The target is an RDD domain-containing protein from Micrococcales.

Target sequence: MNKPISPAMHGAIDYGFLATMLTAPSLLRLGRRARIVFALFGITQGALNALTDQPLSIKRLVSFRLHGAIEKSSGPVYLLVPVLAGIPRAPRERAFWLIMGAILVTVYNLTDWNATNTNR

Starting binder sequence: MSETEELIEEARRLADEVERLAEENGPDSPDTAREKVEYALKAAELMILAIKNGSPEALAAFFELVERLVDV

In silico complex, binder last:
């Protein structure tokens, strides 16, 4: 299978991303700026997911394909904002940033953005 | 009271609850973590409203609420 992540699975992962970005930075004792930046990313991703046409949504204002276009277009923001906040200078903040970024890229590339709910 | 003011009040009430739970049970306790998620979702509603209505008040409140959340 070319794209194993269904819209439902992607939606669940996005809510998991929100929960992780709200809790893990505190548990890892990351700096305050980093915790704010990651919280903003998590909340923004979760809000977009809650408004996206997928099985776990709260309100369907955004098509699943538009959701994917927004995620793809947000890549530069995910790279630039943490750099400006100084995250790469701190090893734990940098590691968390890069791990979560790798997860986002992987999930994006494995998600079936053309799904019609036929294969889940 | 406007929809924005009602949402800000509710979000601030949830923030007070998160802070209280963190003091009682620790900032990383399961009860505090659950309440943090509810608070974050309410803050997300405020962000959406700020964008929808072009409300600088709602946007400023959203950032204030994010800062309160991370300071727990």
């Amino acid at each position: 299978m070319n794209k194993p992540i269904s819209p439902a699975m992607h939606g669940a992962i996005d809510y998991g991303f929100l929960a992780t970005m709200l809790t893990a930075p505190s548990l890892l004792r990351l700096g305050r700026r980093a915790r704010i930046v990651f919280a903003l990313f998590g909340i923004t991703q979760g809000a977009l997911n809650a408004l996206t046409d997928q099985p776990l949504s709260i309100k369907r204002l955004v098509s699943f394909r538009l959701h994917g276009a927004i995620e793809k277009s947000s890549g530069p923001v995910y790279l630039l904002v943490p750099v400006l906040a100084g995250i790469p200078r701190a090893p734990r903040e940098r590691a968390f940033w890069l791990i979560m970024g790798a997860i986002l890229v992987t999930v994006y590339n494995l998600t079936d953005w053309n799904a019609t709910n036929t294969n889940r | 009271m406007s929809e924005t003011e009602e949402l800000i009040e509710e979000a601030r009430r949830l923030a007070d609850e998160v802070e209280r739970l963190a003091e009682e049970n620790g900032p990383d306790s399961p009860d505090t973590a659950r309440e943090k998620v509810e608070y974050a979702l309410k803050a997300a509603e405020l962000m959406i409203l700020a964008i929808k209505n072009g409300s600088p008040e709602a946007l400023a409140a959203f950032f204030e609420l994010v800062e309160r959340l991370v300071d727990v």

Every structure and binding outcome described here is a computational prediction, not a measurement.

## Design 1: Asp28 and Leu69

Were the binder to take on aspartate 28 to proline and leucine 69 to serine, the predicted result would be weaker binding. In the template, here the starting binder, loop residue Asp28 rests against target Leu27, and Leu69 on helix 3 grazes target Leu22 and Ile43. The variant has no reliable placement, and either edit could be responsible.

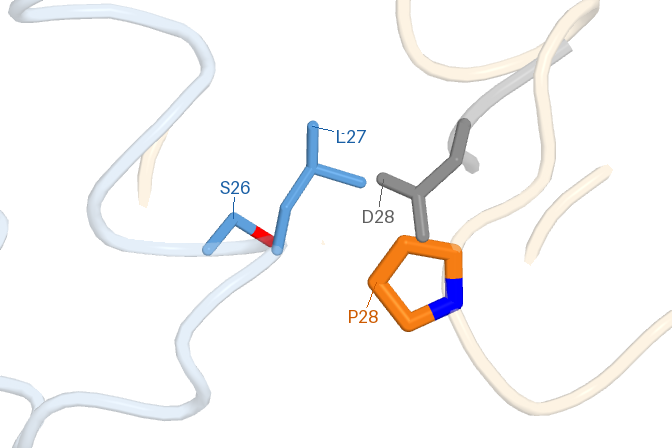
Aspartate 28 to proline near target Ser26 and Leu27, with the old side chain gray, the new one orange and target residues blue. Dashes in these pictures mark polar contacts in a single prediction; the text goes by what most predictions agree on, which may be fewer bonds.

## Design 2: Val70 and Asp71

If we introduce valine 70 to glutamine and aspartate 71 to glutamate, we expect looser binding. Val70 on helix 3 packs against target Arg35 and Ile36 and hydrogen-bonds to Arg35 through the backbone, while Asp71 forms a salt bridge with target Arg32. Glutamate keeps the charge, but both side chains lengthen, and the docking becomes uncertain.

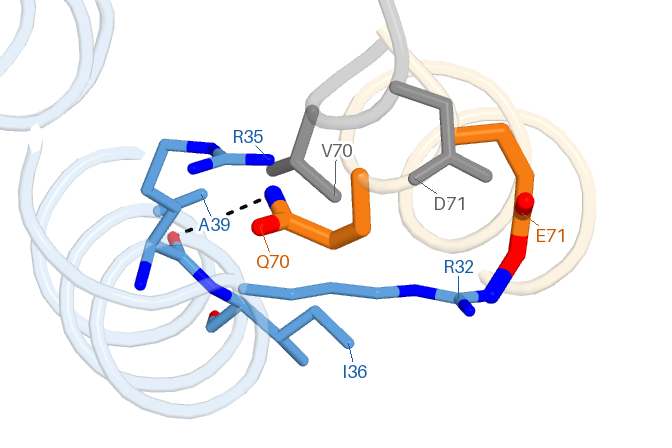
Valine 70 to glutamine and aspartate 71 to glutamate, with target Arg32, Arg35, Ile36 and Ala39.

## Design 3: Asp71

When aspartate 71 to isoleucine is modeled, the complex is destabilized. Isoleucine has no charge to pair with target Arg32, so losing that salt bridge probably explains why no dependable pose emerges.

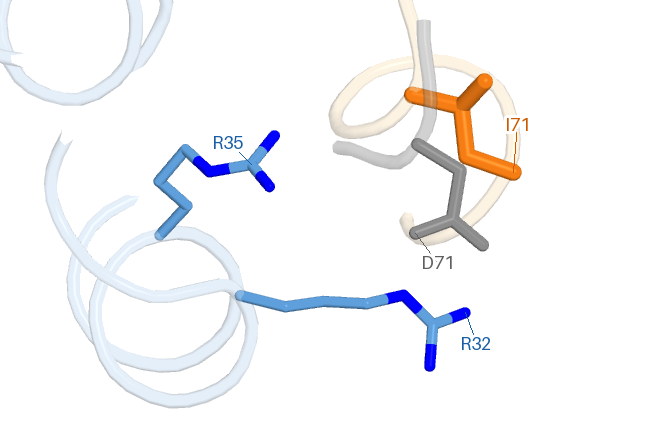
Aspartate 71 to isoleucine, with target Arg32 and Arg35.

## Design 4: Met47

The methionine 47 to valine variant is predicted to bind less tightly than the template. Met47 on helix 2 only brushes target Ile43, Thr44 and Ala47. Valine is shorter and less suited to a helix, either of which may account for the poorly defined complex.

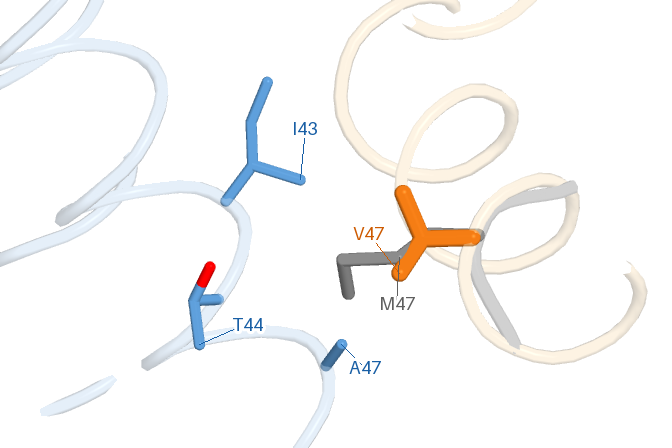
Methionine 47 to valine, laid onto the earlier design's pose, with target Ile43, Thr44 and Ala47.

## Design 5: Ala40

Were the binder to take on alanine 40 to methionine, the computed result would be a loss of affinity. Ala40 on helix 2 sits against target Leu22 and Ile43. The variant cannot be placed with confidence, which suggests there is too little room for a long side chain.

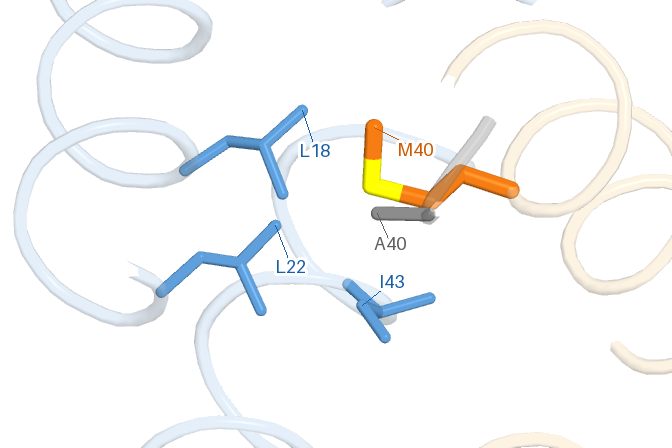
Alanine 40 to methionine, with target Leu18, Leu22 and Ile43.

## Design 6: Ile48 and Glu67

If we introduce isoleucine 48 to arginine and glutamate 67 to phenylalanine, the model shows looser binding. Ile48 on helix 2 meets target Leu51, and Glu67 on helix 3 forms a salt bridge with target Arg32. One edit puts charge at a hydrophobic contact and the other removes it from an ion pair, so either may unsettle the pose.

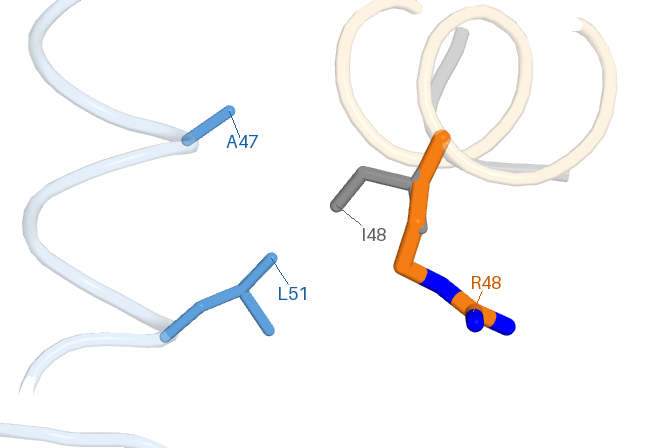
Isoleucine 48 to arginine, laid onto the earlier design's pose, with target Ala47 and Leu51.

## Design 7: Leu41

When leucine 41 to lysine is modeled, the complex loses stability. Leu41 on helix 2 lies against target Leu18, which offers nothing to offset a positive charge. That mismatch is a likely reason the binder finds no clear position.

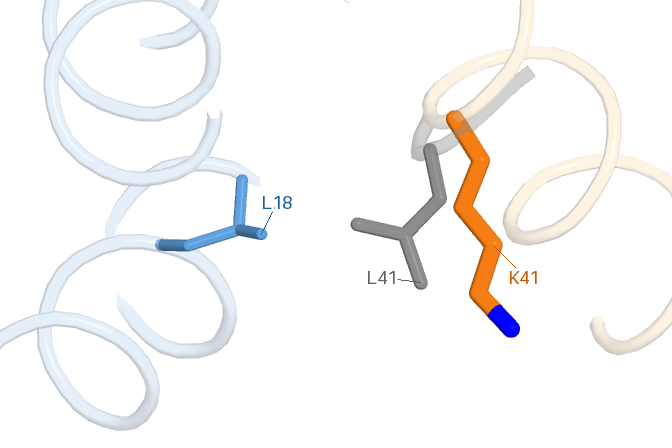
Leucine 41 to lysine, with target Leu18.

## Design 8: Phe62

The phenylalanine 62 to methionine variant is expected to bind less tightly than the template. Phe62 on helix 3 covers target Leu40 and Ile43. Methionine is also hydrophobic, yet its docking is unreliable, hinting that the broad, rigid ring matters.

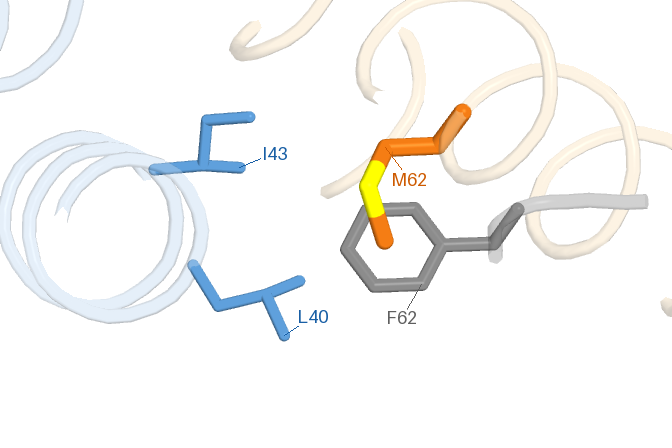
Phenylalanine 62 to methionine, with target Leu40 and Ile43.

## Design 9: Val66 and Leu69

Were the binder to take on valine 66 to threonine and leucine 69 to glutamate, predicted binding would weaken. Val66 on helix 3 contacts target Leu40, and Leu69 lies close to target Leu22 and Ile43. Both edits bring polar groups to a greasy surface, a plausible cause of the uncertain pose, though their effects cannot be separated.

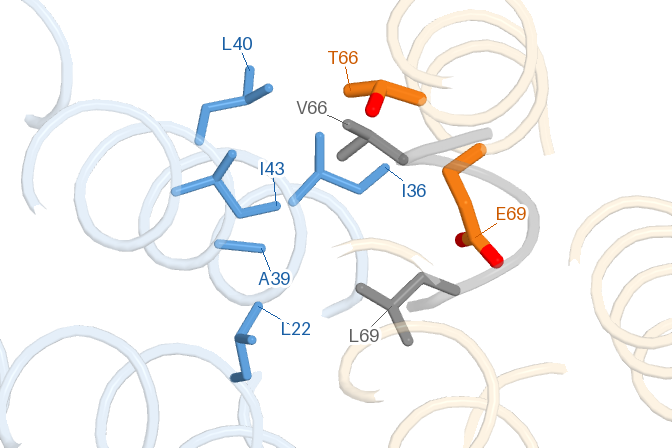
Valine 66 to threonine and leucine 69 to glutamate, with target Leu22, Ile36, Ala39, Leu40 and Ile43.

## Design 10: Pro30 and Asp71

If we introduce proline 30 to aspartate and aspartate 71 to threonine, the prediction is looser binding. Pro30 on helix 2 makes no lasting target contact, while threonine cannot replace Asp71's salt bridge to target Arg32. The unresolved docking echoes design 3, although the edit at 30 may contribute.

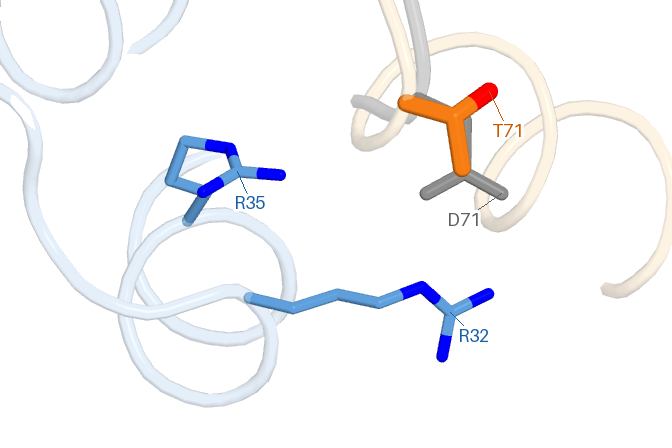
Aspartate 71 to threonine, laid onto the earlier design's pose, with target Arg32 and Arg35.

## Design 11: Arg34 and Met47

When arginine 34 to isoleucine and methionine 47 to glutamine are modeled, the complex is stabilized. Position 34 on helix 2 has no consistent target contact before or after. Where Met47 only skimmed the surface, Gln47 hydrogen-bonds to target Thr44. Glutamine offers reach and a polar tip, both missing from valine, but neither edit is tested alone. This design becomes the template.

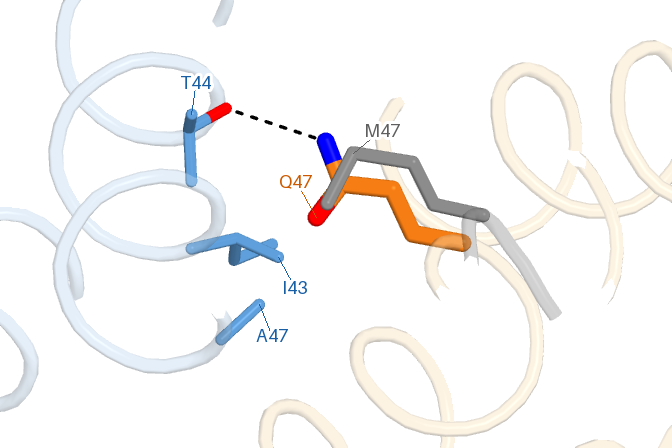
Methionine 47 to glutamine, with target Ile43, Thr44 and Ala47.

## Design 12: Glu38

The glutamate 38 to arginine variant is predicted to bind more tightly than the template. Neither side chain at this helix 2 position engages the target steadily, so contacts do not explain the gain. Arg38 is carried forward.

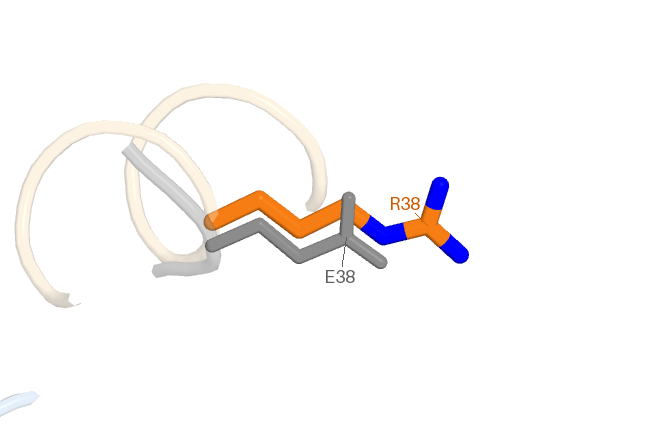
Glutamate 38 to arginine, with no target residue close enough to draw.

## Design 13: Ala40

Were the binder to take on alanine 40 to isoleucine, the predicted result would be a large loss of binding. Alanine fits against target Leu22 and Ile43, whereas isoleucine yields no trustworthy complex. As with methionine, added bulk appears to be the problem.

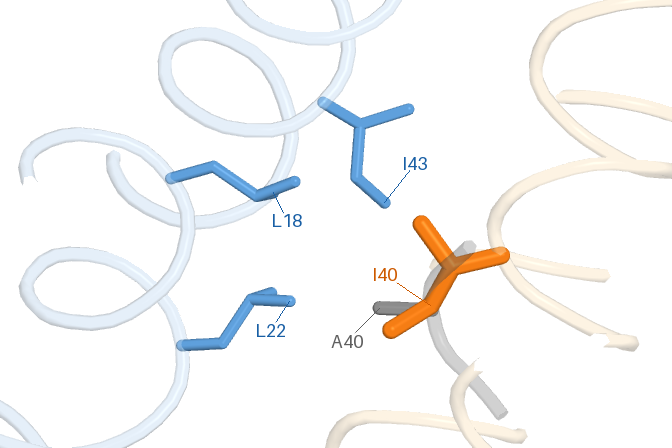
Alanine 40 to isoleucine, with target Leu18, Leu22 and Ile43.

## Design 14: Val70

If we introduce valine 70 to phenylalanine, we expect much looser binding. The ring may not fit where valine nestles against target Arg35 and Ile36, and could displace the backbone hydrogen bond to Arg35. The variant's position remains undetermined.

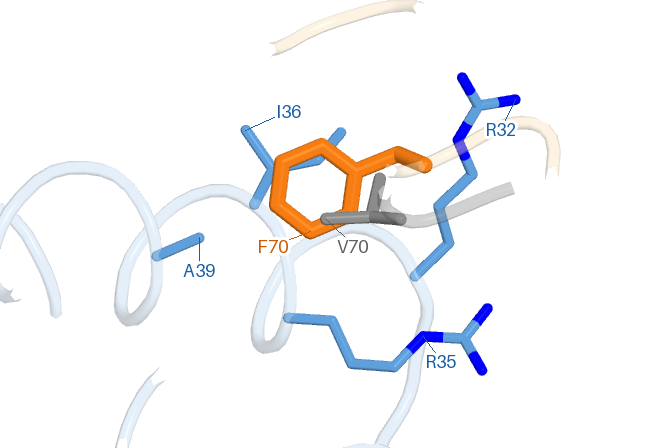
Valine 70 to phenylalanine, with target Arg32, Arg35, Ile36 and Ala39.

## Design 15: Glu35

When glutamate 35 to leucine is modeled, the complex becomes more stable. This helix 2 position has no persistent target contact with either residue, so the interface offers no explanation. Leu35 joins the template.

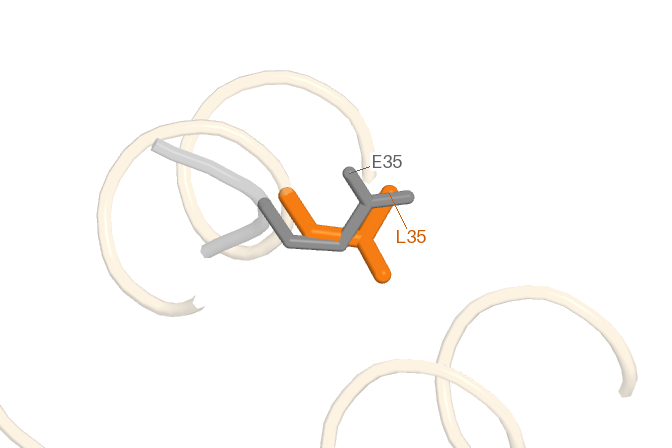
Glutamate 35 to leucine, with no target residue close enough to draw.

## Design 16: Leu69

The leucine 69 to tryptophan variant is predicted to bind far less tightly than the template. Leu69 touches target Leu22 and Ile43 only lightly, but tryptophan gives no convincing pose. A light contact evidently need not mean room for a large ring.

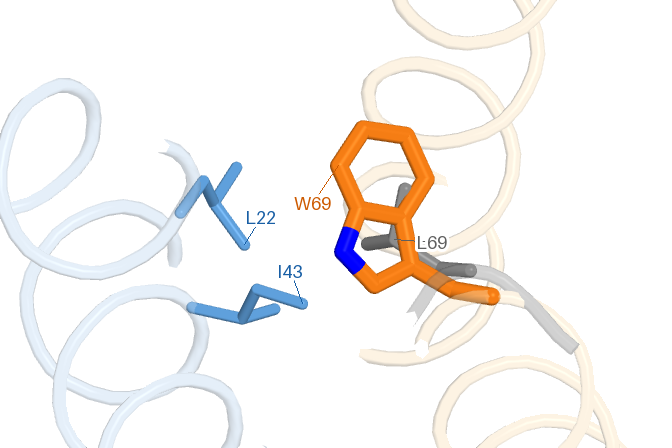
Leucine 69 to tryptophan, with target Leu22 and Ile43.

## Design 17: Ala40

Were the binder to take on alanine 40 to glycine, the predicted result would be a large improvement in binding. Gly40 retains only faint contact with target Leu22 and Ile43, but binder Asp28 now packs against target Ser26, and binder Leu69 against target Leu22. Removing the methyl group may let the surfaces settle closer, consistent with the losses for methionine and isoleucine. This design becomes the template.

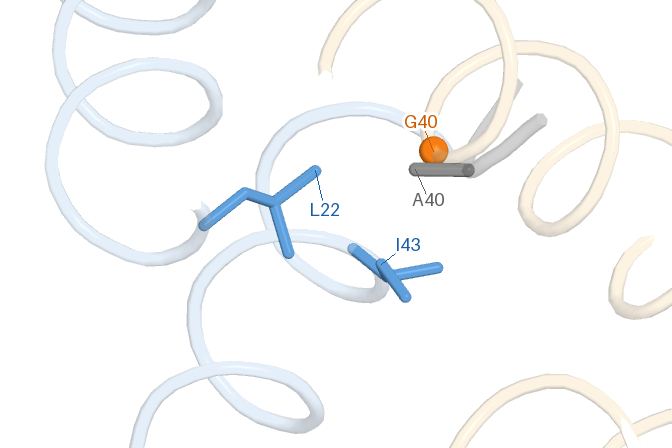
Alanine 40 to glycine, with target Leu22 and Ile43.

## Design 18: Val37 and Ala43

If we introduce valine 37 to tyrosine and alanine 43 to lysine, the model shows much looser binding. On helix 2, Val37 rests on target Ala19 and Ala43 on target Ile43. Both replacements are bigger and more polar, so either could disrupt the close fit and leave the docking in doubt.

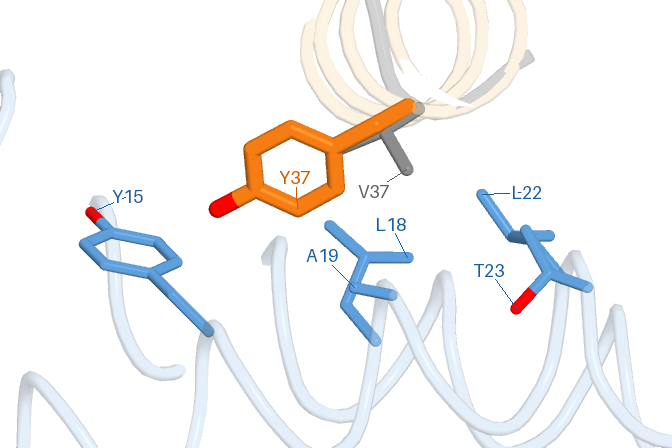
Valine 37 to tyrosine, with target Tyr15, Leu18, Ala19, Leu22 and Thr23.

## What the predictions favor

The best overall is design 17, which carries Ile34, Leu35, Arg38, Gly40 and Gln47. It has a confidently modeled interface and is predicted to bind far better than the start.

Final binder sequence: MSETEELIEEARRLADEVERLAEENGPDSPDTAILKVRYGLKAAELQILAIKNGSPEALAAFFELVERLVDV

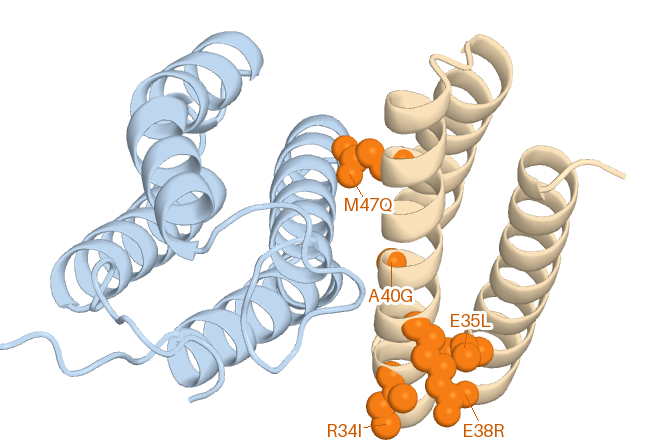
The final complex, with the target pale blue, the binder pale orange and side chains that differ from the start as orange spheres.

The predictions favor a close-fitting hydrophobic face against the target's helices. On binder helix 2, that means glycine at 40, compact Val37, Ala43 and Ala44 against target Ala19, Ile43 and Ala47 respectively, Leu41 on target Leu18, and Ile48 on target Ala47 and Leu51. On helix 3, Phe62, Phe63 and Val66 gather around target Leu40, Leu69 meets target Leu22, and Val70 fits against target Arg35 and Ile36.

Polar groups are favored where they have partners. Binder Glu67 and Asp71 pair with target Arg32, Gln47 hydrogen-bonds to target Thr44, and Asp28 hydrogen-bonds to target Ser26 and forms a salt bridge with target Arg29. Binder Leu35 and Arg38 improve predicted binding without any steady contact.

The single edits argue against added bulk at binder positions 40, 69 and 70, lysine at 41, valine at 47, and giving up the ring at 62 or the acid at 71. Paired edits suggest, less firmly, keeping 37, 43, 48 and 66 nonpolar and 67 acidic.